# A nanobody against a DUF2283 domain-containing protein

The nanobody covered a surface of β-strands and adjoining loops on a DUF2283 domain-containing protein from unclassified Desulfobacteraceae. Nonpolar side chains lay along the strands, with charged groups beside them.

Target sequence: MNNHPVYSHDRKGDILYISFSPGEKEKTAVKLTYDILLRFNRAEKRAIGITILNYSDMIKITERRQQNYYIPLDGLDDLEPDWQEDVIETLKRPPANYEVEFAVDNVMGPSVRFEHFDSFLIQEKTQRMAA

Starting nanobody: QVQLQESGGGLVQPGGSLRLSCAASGSTFSDYTLGWYRQDPGKGRELVALIFDDGTITYAGSVKGRFTISRDNAKNTVYLEMSSLKPEDTAVYYCNAWEVTSGGSLDSFWGQGTQVTVSS

Here is the predicted structure of the unmutated complex.
């Protein structure tokens, strides 16, 4: 099995999907933010995929804040403590930690940064200029 | 292959209510994330609401508290109950369904749209 995530962008729906385990079916999901949803195997604490809604807005924020932008995980506040712990552990383990860096910020609390966002930004700019 | 058909659009006064329906044909409806988008002329489609296959729901901030999305997997239908409608809710509303393929890519389908007009 390949260790690289599979990325898929639906421009019309403004959705980016990051797949860590192509072909694996799992319905367990939580909102990390209003715009970011994690699908994971809770028993194994293993990420299956991440859905990013309103992707164009996130790209604008990332371009303004450079590579070190961390996104606060406001959705965790809606979870019971045992779910919060399982989600955080999932984000800190492979395969999720190949794409996301989890950290606790003094101001924003639990947060993530996407490691390869610049790769998508380069592709998006190239396609935009060619159109 | 999924085919989507919206219904329930129309003309309504401010403060009114409307129910949109979207019937889907095809297999594995329960595996799909279903949603409603809306579009003003000259703009891209804006997300209004999504309901994921596990029942998790997301609303645009502008409609939260006024709109309710739901799904009936037995009828292959997704609904948008709209209340407290405002003139700024005027748009073409599109039904959307998507799933992640076995290869990890999004497979996304769209209806033809239904007009909602909120006007006194």

Nothing was assayed: all structures and effects on binding were predicted by a model. Residues are numbered sequentially along each chain, without an antibody numbering scheme. Each design was made from and compared with the best so far, called the parent.

## 1. G104L and L106K

G104L with L106K probably impaired binding severely. In the parent's CDR3, Gly104 skimmed the target near Val6 and Ser19, while Leu106 packed against target Ser8, Ile15 and Tyr17. The variant had no reliable pose. Crowding at 104 or charge on a largely nonpolar patch at 106 could have been responsible. Both substitutions were discarded.

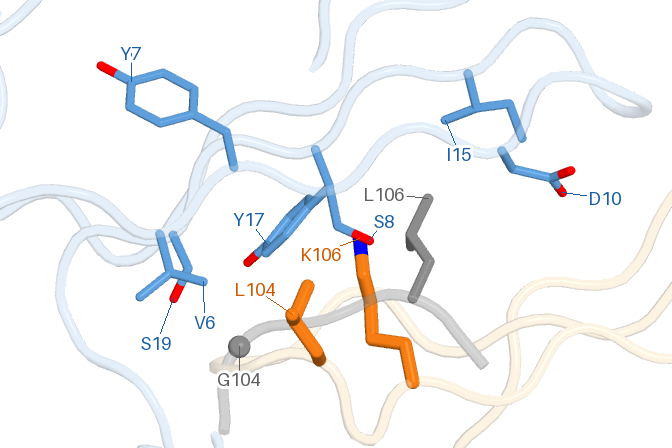
G104L and L106K overlaid on the parent's pose near target Ser8, Ile15 and Tyr17, with old side chains gray, new ones orange and target residues blue. Only one of the repeated predictions is pictured each time, with dashes for its possible hydrogen bonds; some don't hold up in repeat predictions, and the text doesn't count them.

## 2. D54F

The substitution D54F was predicted to help binding. In CDR2, Asp54 had packed only against target Lys27. Phenylalanine kept that contact and reached target Ala29, Leu37 and Arg39, although binder Thr56 lost touch with Leu37. The ring plausibly suited these nonpolar side chains and the hydrocarbon stems of the basic ones. This design became the parent.

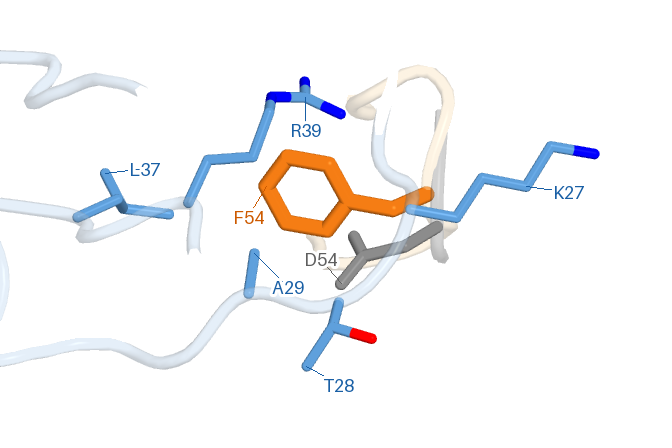
D54F with target Lys27, Ala29, Leu37 and Arg39.

## 3. G104K and S105T

With G104K and S105T, the modelled grip was far weaker. Binder Gly104 and Ser105 had only brushed the target, and the variant could not be placed confidently. Since both designs replacing Gly104 lost their pose, CDR3 may have needed glycine's small size or flexibility, though neither isolated that substitution. The parent was retained.

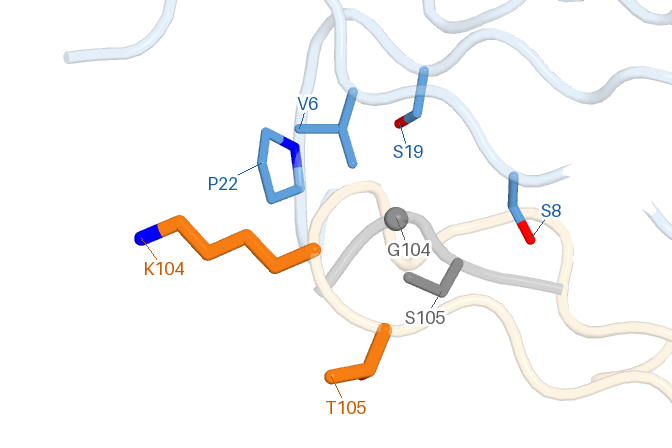
G104K and S105T with target Val6, Ser8, Ser19 and Pro22.

## 4. D53G and L106N

D53G with L106N probably weakened binding greatly. Glycine in CDR2 forfeited the salt bridge from Asp53 to target Arg39. In CDR3, Asn106 kept the backbone hydrogen bond to target Ser8 but no longer packed on Ile15. The pose shifted, and framework Tyr37 left target Gly13. Either substitution could have contributed, and neither was kept.

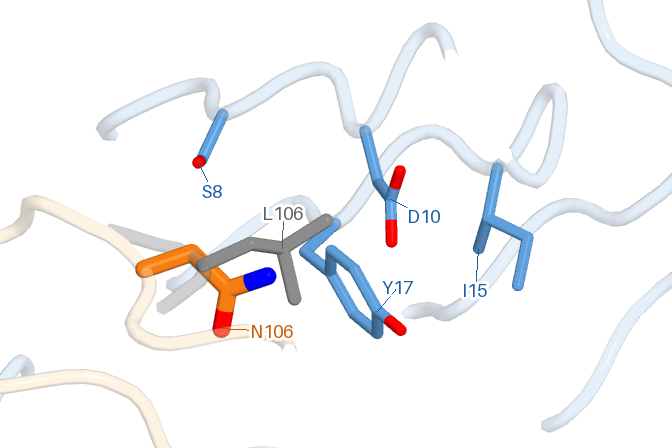
L106N with target Ser8, Asp10, Ile15 and Tyr17.

## 5. D31F and T56S

Together, D31F and T56S were expected to hurt binding. In CDR1, Phe31 gained a backbone hydrogen bond to target Lys25. In CDR2, Ser56 traded threonine's packing on target Lys31 for a hydrogen bond to the Lys27 backbone. The pose moved, loosening CDR2 from target Arg39, Thr51 and Leu53, and the new bonds apparently did not compensate. The parent stood.

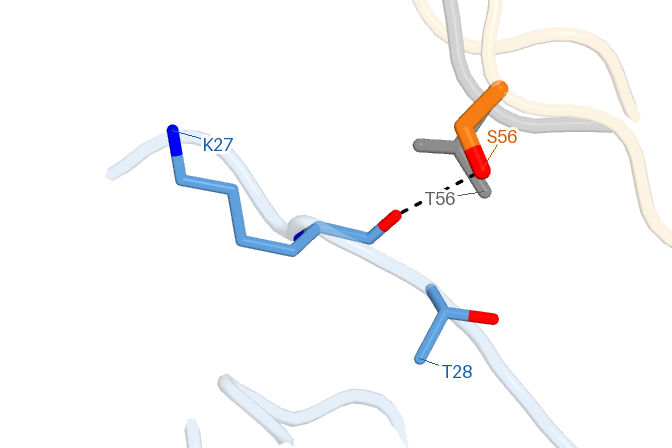
T56S near target Lys27 and Thr28, with the old binder overlaid on the new pose.

## 6. S102D

With S102D, the predicted grip was about the same. Serine and aspartate at this CDR3 position both bonded to target Gly23 from backbone to backbone, which may explain why the side chain mattered little. The substitution was not adopted.

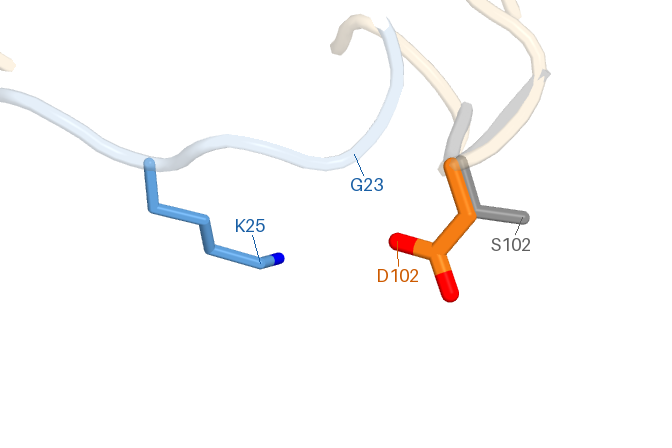
S102D with target Gly23 and Lys25.

## 7. F52W and S108R

F52W with S108R probably impaired binding severely. In CDR2, Phe52 had rested on target Leu37, Thr51 and Leu53, and in CDR3, Ser108 had hydrogen-bonded to target Asp10. No dependable pose emerged with the larger side chains. Either might have overfilled its site, and both were dropped.

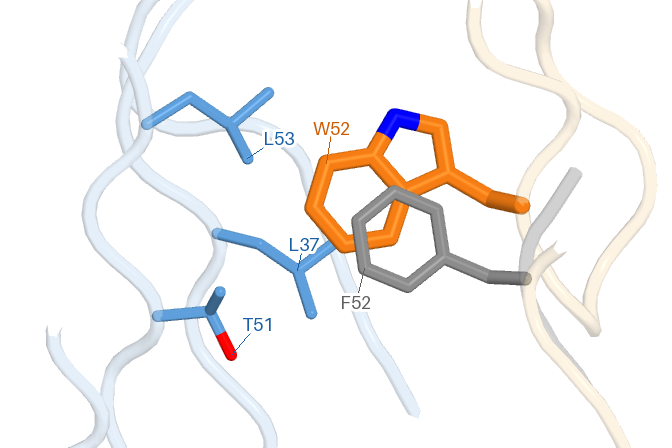
F52W with target Leu37, Thr51 and Leu53.

## 8. D53Q

On its own, D53Q was predicted to hurt binding. Neutral glutamine lost the salt bridge to target Arg39 and found no stable replacement. Binder Phe52 also left target Thr51, and binder Tyr59 lost its backbone hydrogen bond to target Tyr34. The charge pair may therefore have helped to seat CDR2. Asp53 was retained.

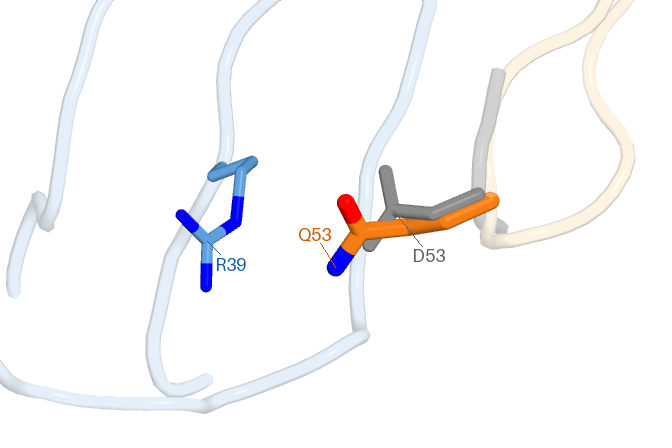
D53Q with target Arg39.

## 9. S108N

With S108N, the nanobody's computed grip was much weaker. Asparagine preserved the hydrogen bond to target Asp10 and added packing there, so the local contacts did not explain the result. Farther away, CDR2 lost contacts with target Tyr34, Thr51 and Leu53, perhaps because the larger residue disturbed the overall fit. The substitution was rejected.

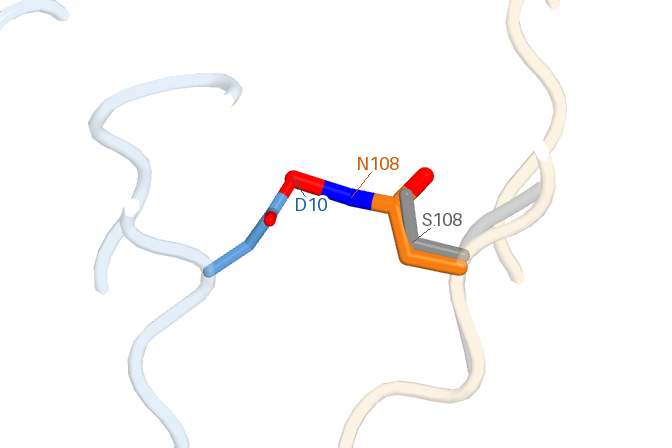
S108N with target Asp10.

## 10. S108R

S108R alone probably weakened binding greatly. Arginine replaced serine's hydrogen bond with a salt bridge to target Asp10, but binder Leu106 lost its packing on target Ile15. Together with the asparagine result, this suggested that small size mattered more here than complementary charge. It could also account for design 7 without implicating Trp52. Ser108 stayed.

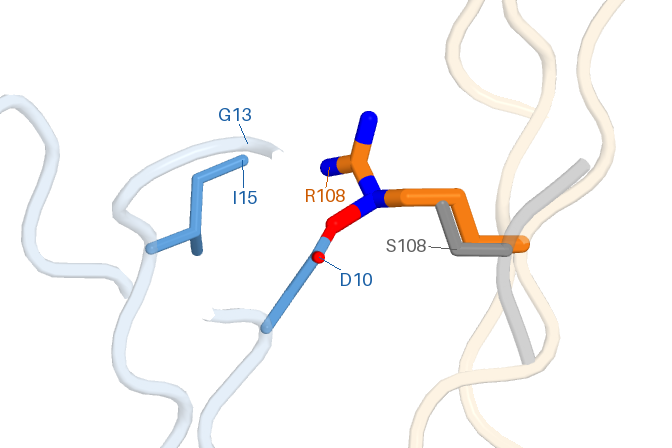
S108R with target Asp10, Gly13 and Ile15.

## 11. T58Y and L106I

The pair T58Y and L106I was predicted to help binding. In CDR2, Tyr58 kept threonine's packing on target Tyr34 and Leu53 and exchanged a hydrogen bond to target Lys31 for one to target Asn54. In CDR3, Ile106 preserved leucine's contacts and added packing on target Asp10. Binder Thr56 also regained target Leu37. Both substitutions plausibly refined the fit while keeping nonpolar surface covered, but their shares could not be separated. This design became the parent.

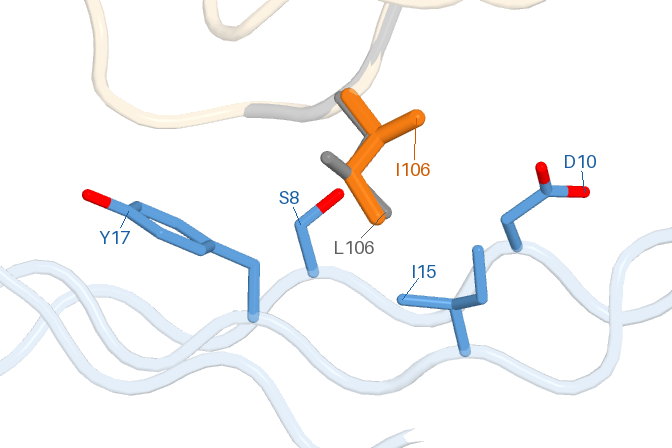
L106I with target Ser8, Asp10, Ile15 and Tyr17.

## 12. T56I and S102D

With T56I and S102D, the modelled grip was essentially unchanged. Binder Ile56 added target Ala29 and Val30 to threonine's packing on Lys31 and Leu37. Binder Asp102 kept its backbone bond to target Gly23 and formed a salt bridge with Lys25, while binder Asp31 gained one with target Lys27. The contacts did not explain the lack of benefit, though exposed salt bridges often contribute little. Neither substitution was carried forward.

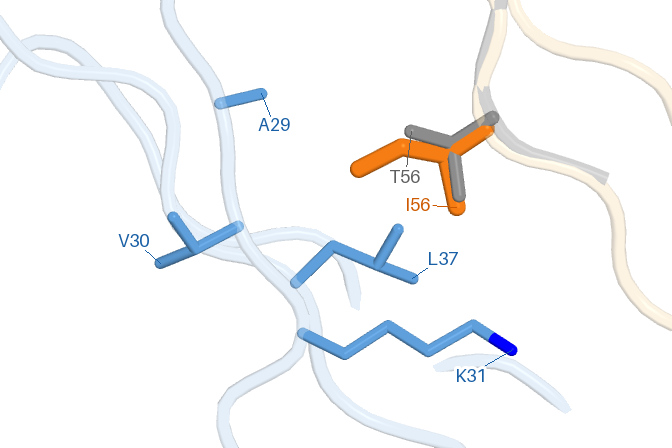
T56I with target Ala29, Val30, Lys31 and Leu37.

## 13. S102D and S105G

S102D with S105G probably made no real difference to binding. In CDR3, Asp102 again kept the backbone bond to target Gly23, and Gly105, like serine, only grazed target Ser8. Binder Asp31 lost its salt bridge to target Lys25, and Ile106 its packing on target Ile15, at no apparent cost. The parent was retained.

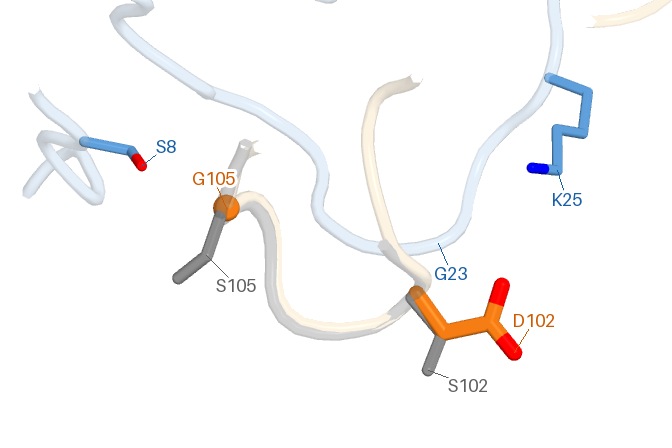
S102D and S105G with target Ser8, Gly23 and Lys25.

## 14. F52G and F54A

Combining F52G and F54A was expected to hurt binding badly. The two CDR2 rings had covered a patch around target Leu37, from Lys27 to Leu53. Neither small replacement held a lasting contact, and the pose shifted. The lost aromatic packing was the likely cause, although the cost of each ring was unresolved. Both phenylalanines stayed.

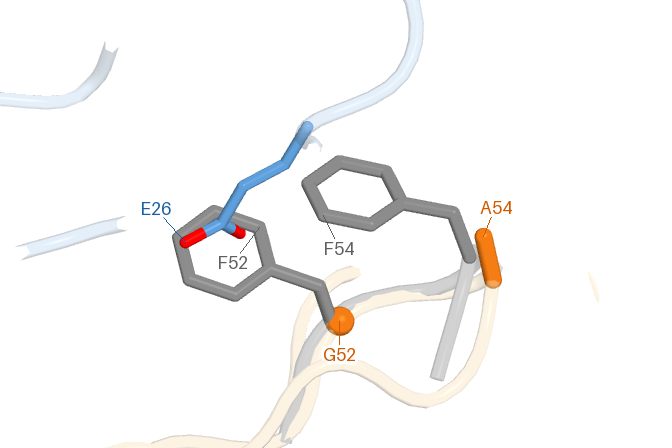
F52G and F54A near target Glu26, with the old binder overlaid on the new pose.

## 15. I106R

With I106R, the predicted grip was far weaker. Binder Ile106 had packed on target Ser8, Asp10, Ile15 and Tyr17 and hydrogen-bonded to Ser8 through its backbone. Arginine merely brushed Ser8, forming no salt bridge with Asp10. This single substitution suggested a need for a compact nonpolar side chain, consistent with the lysine and asparagine designs. It was discarded.

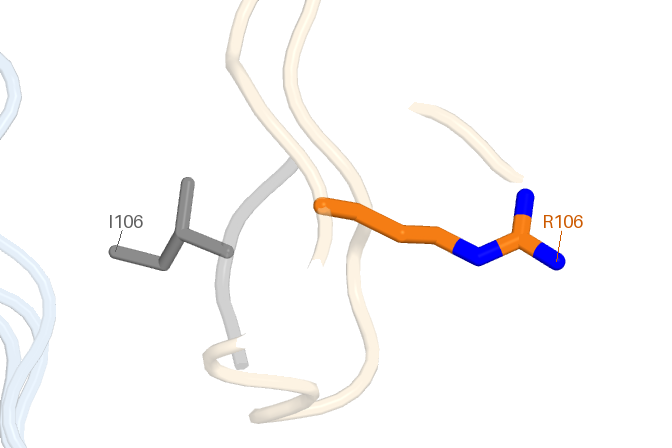
I106R with the old binder overlaid on the new pose, where no target residue is close enough to be drawn.

## What the target favored

The best nanobody was design 11, carrying D54F, T58Y and L106I. It was predicted to bind far better than the starting nanobody, with a confidently modelled interface.

Final sequence: QVQLQESGGGLVQPGGSLRLSCAASGSTFSDYTLGWYRQDPGKGRELVALIFDFGTIYYAGSVKGRFTISRDNAKNTVYLEMSSLKPEDTAVYYCNAWEVTSGGSIDSFWGQGTQVTVSS

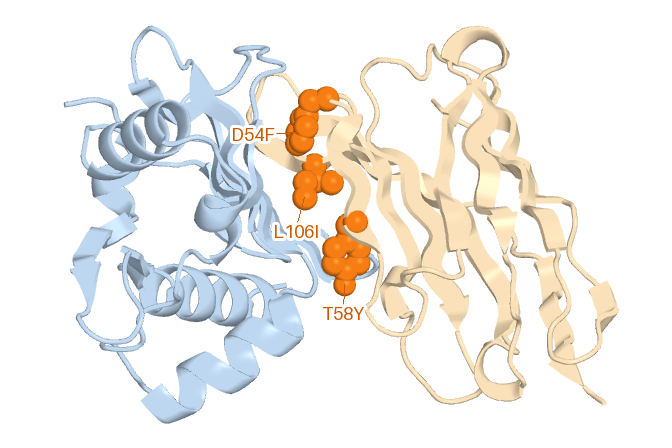
The final complex, with the target pale blue, the binder pale orange and the substituted side chains as orange spheres.

In CDR2, the predictions favored aromatic rings at 52 and 54 over the patch around target Leu37, with aspartate at 53 paired to target Arg39. In CDR3, they favored leucine or isoleucine at 106 against target Ile15 and Tyr17, and a small serine at 108 facing target Asp10. Tyr58, packed on target Tyr34 and Leu53, was favored jointly with Ile106. Binder positions 102 and 105 appeared tolerant of the substitutions tried.

The predictions argued against stripping the CDR2 rings, neutralizing Asp53, placing polar or charged residues at 106, enlarging Ser108 and, less certainly, replacing Gly104. They favored nonpolar packing that preserved the fit of both loops, whereas added hydrogen bonds or salt bridges were no guarantee of stronger predicted binding.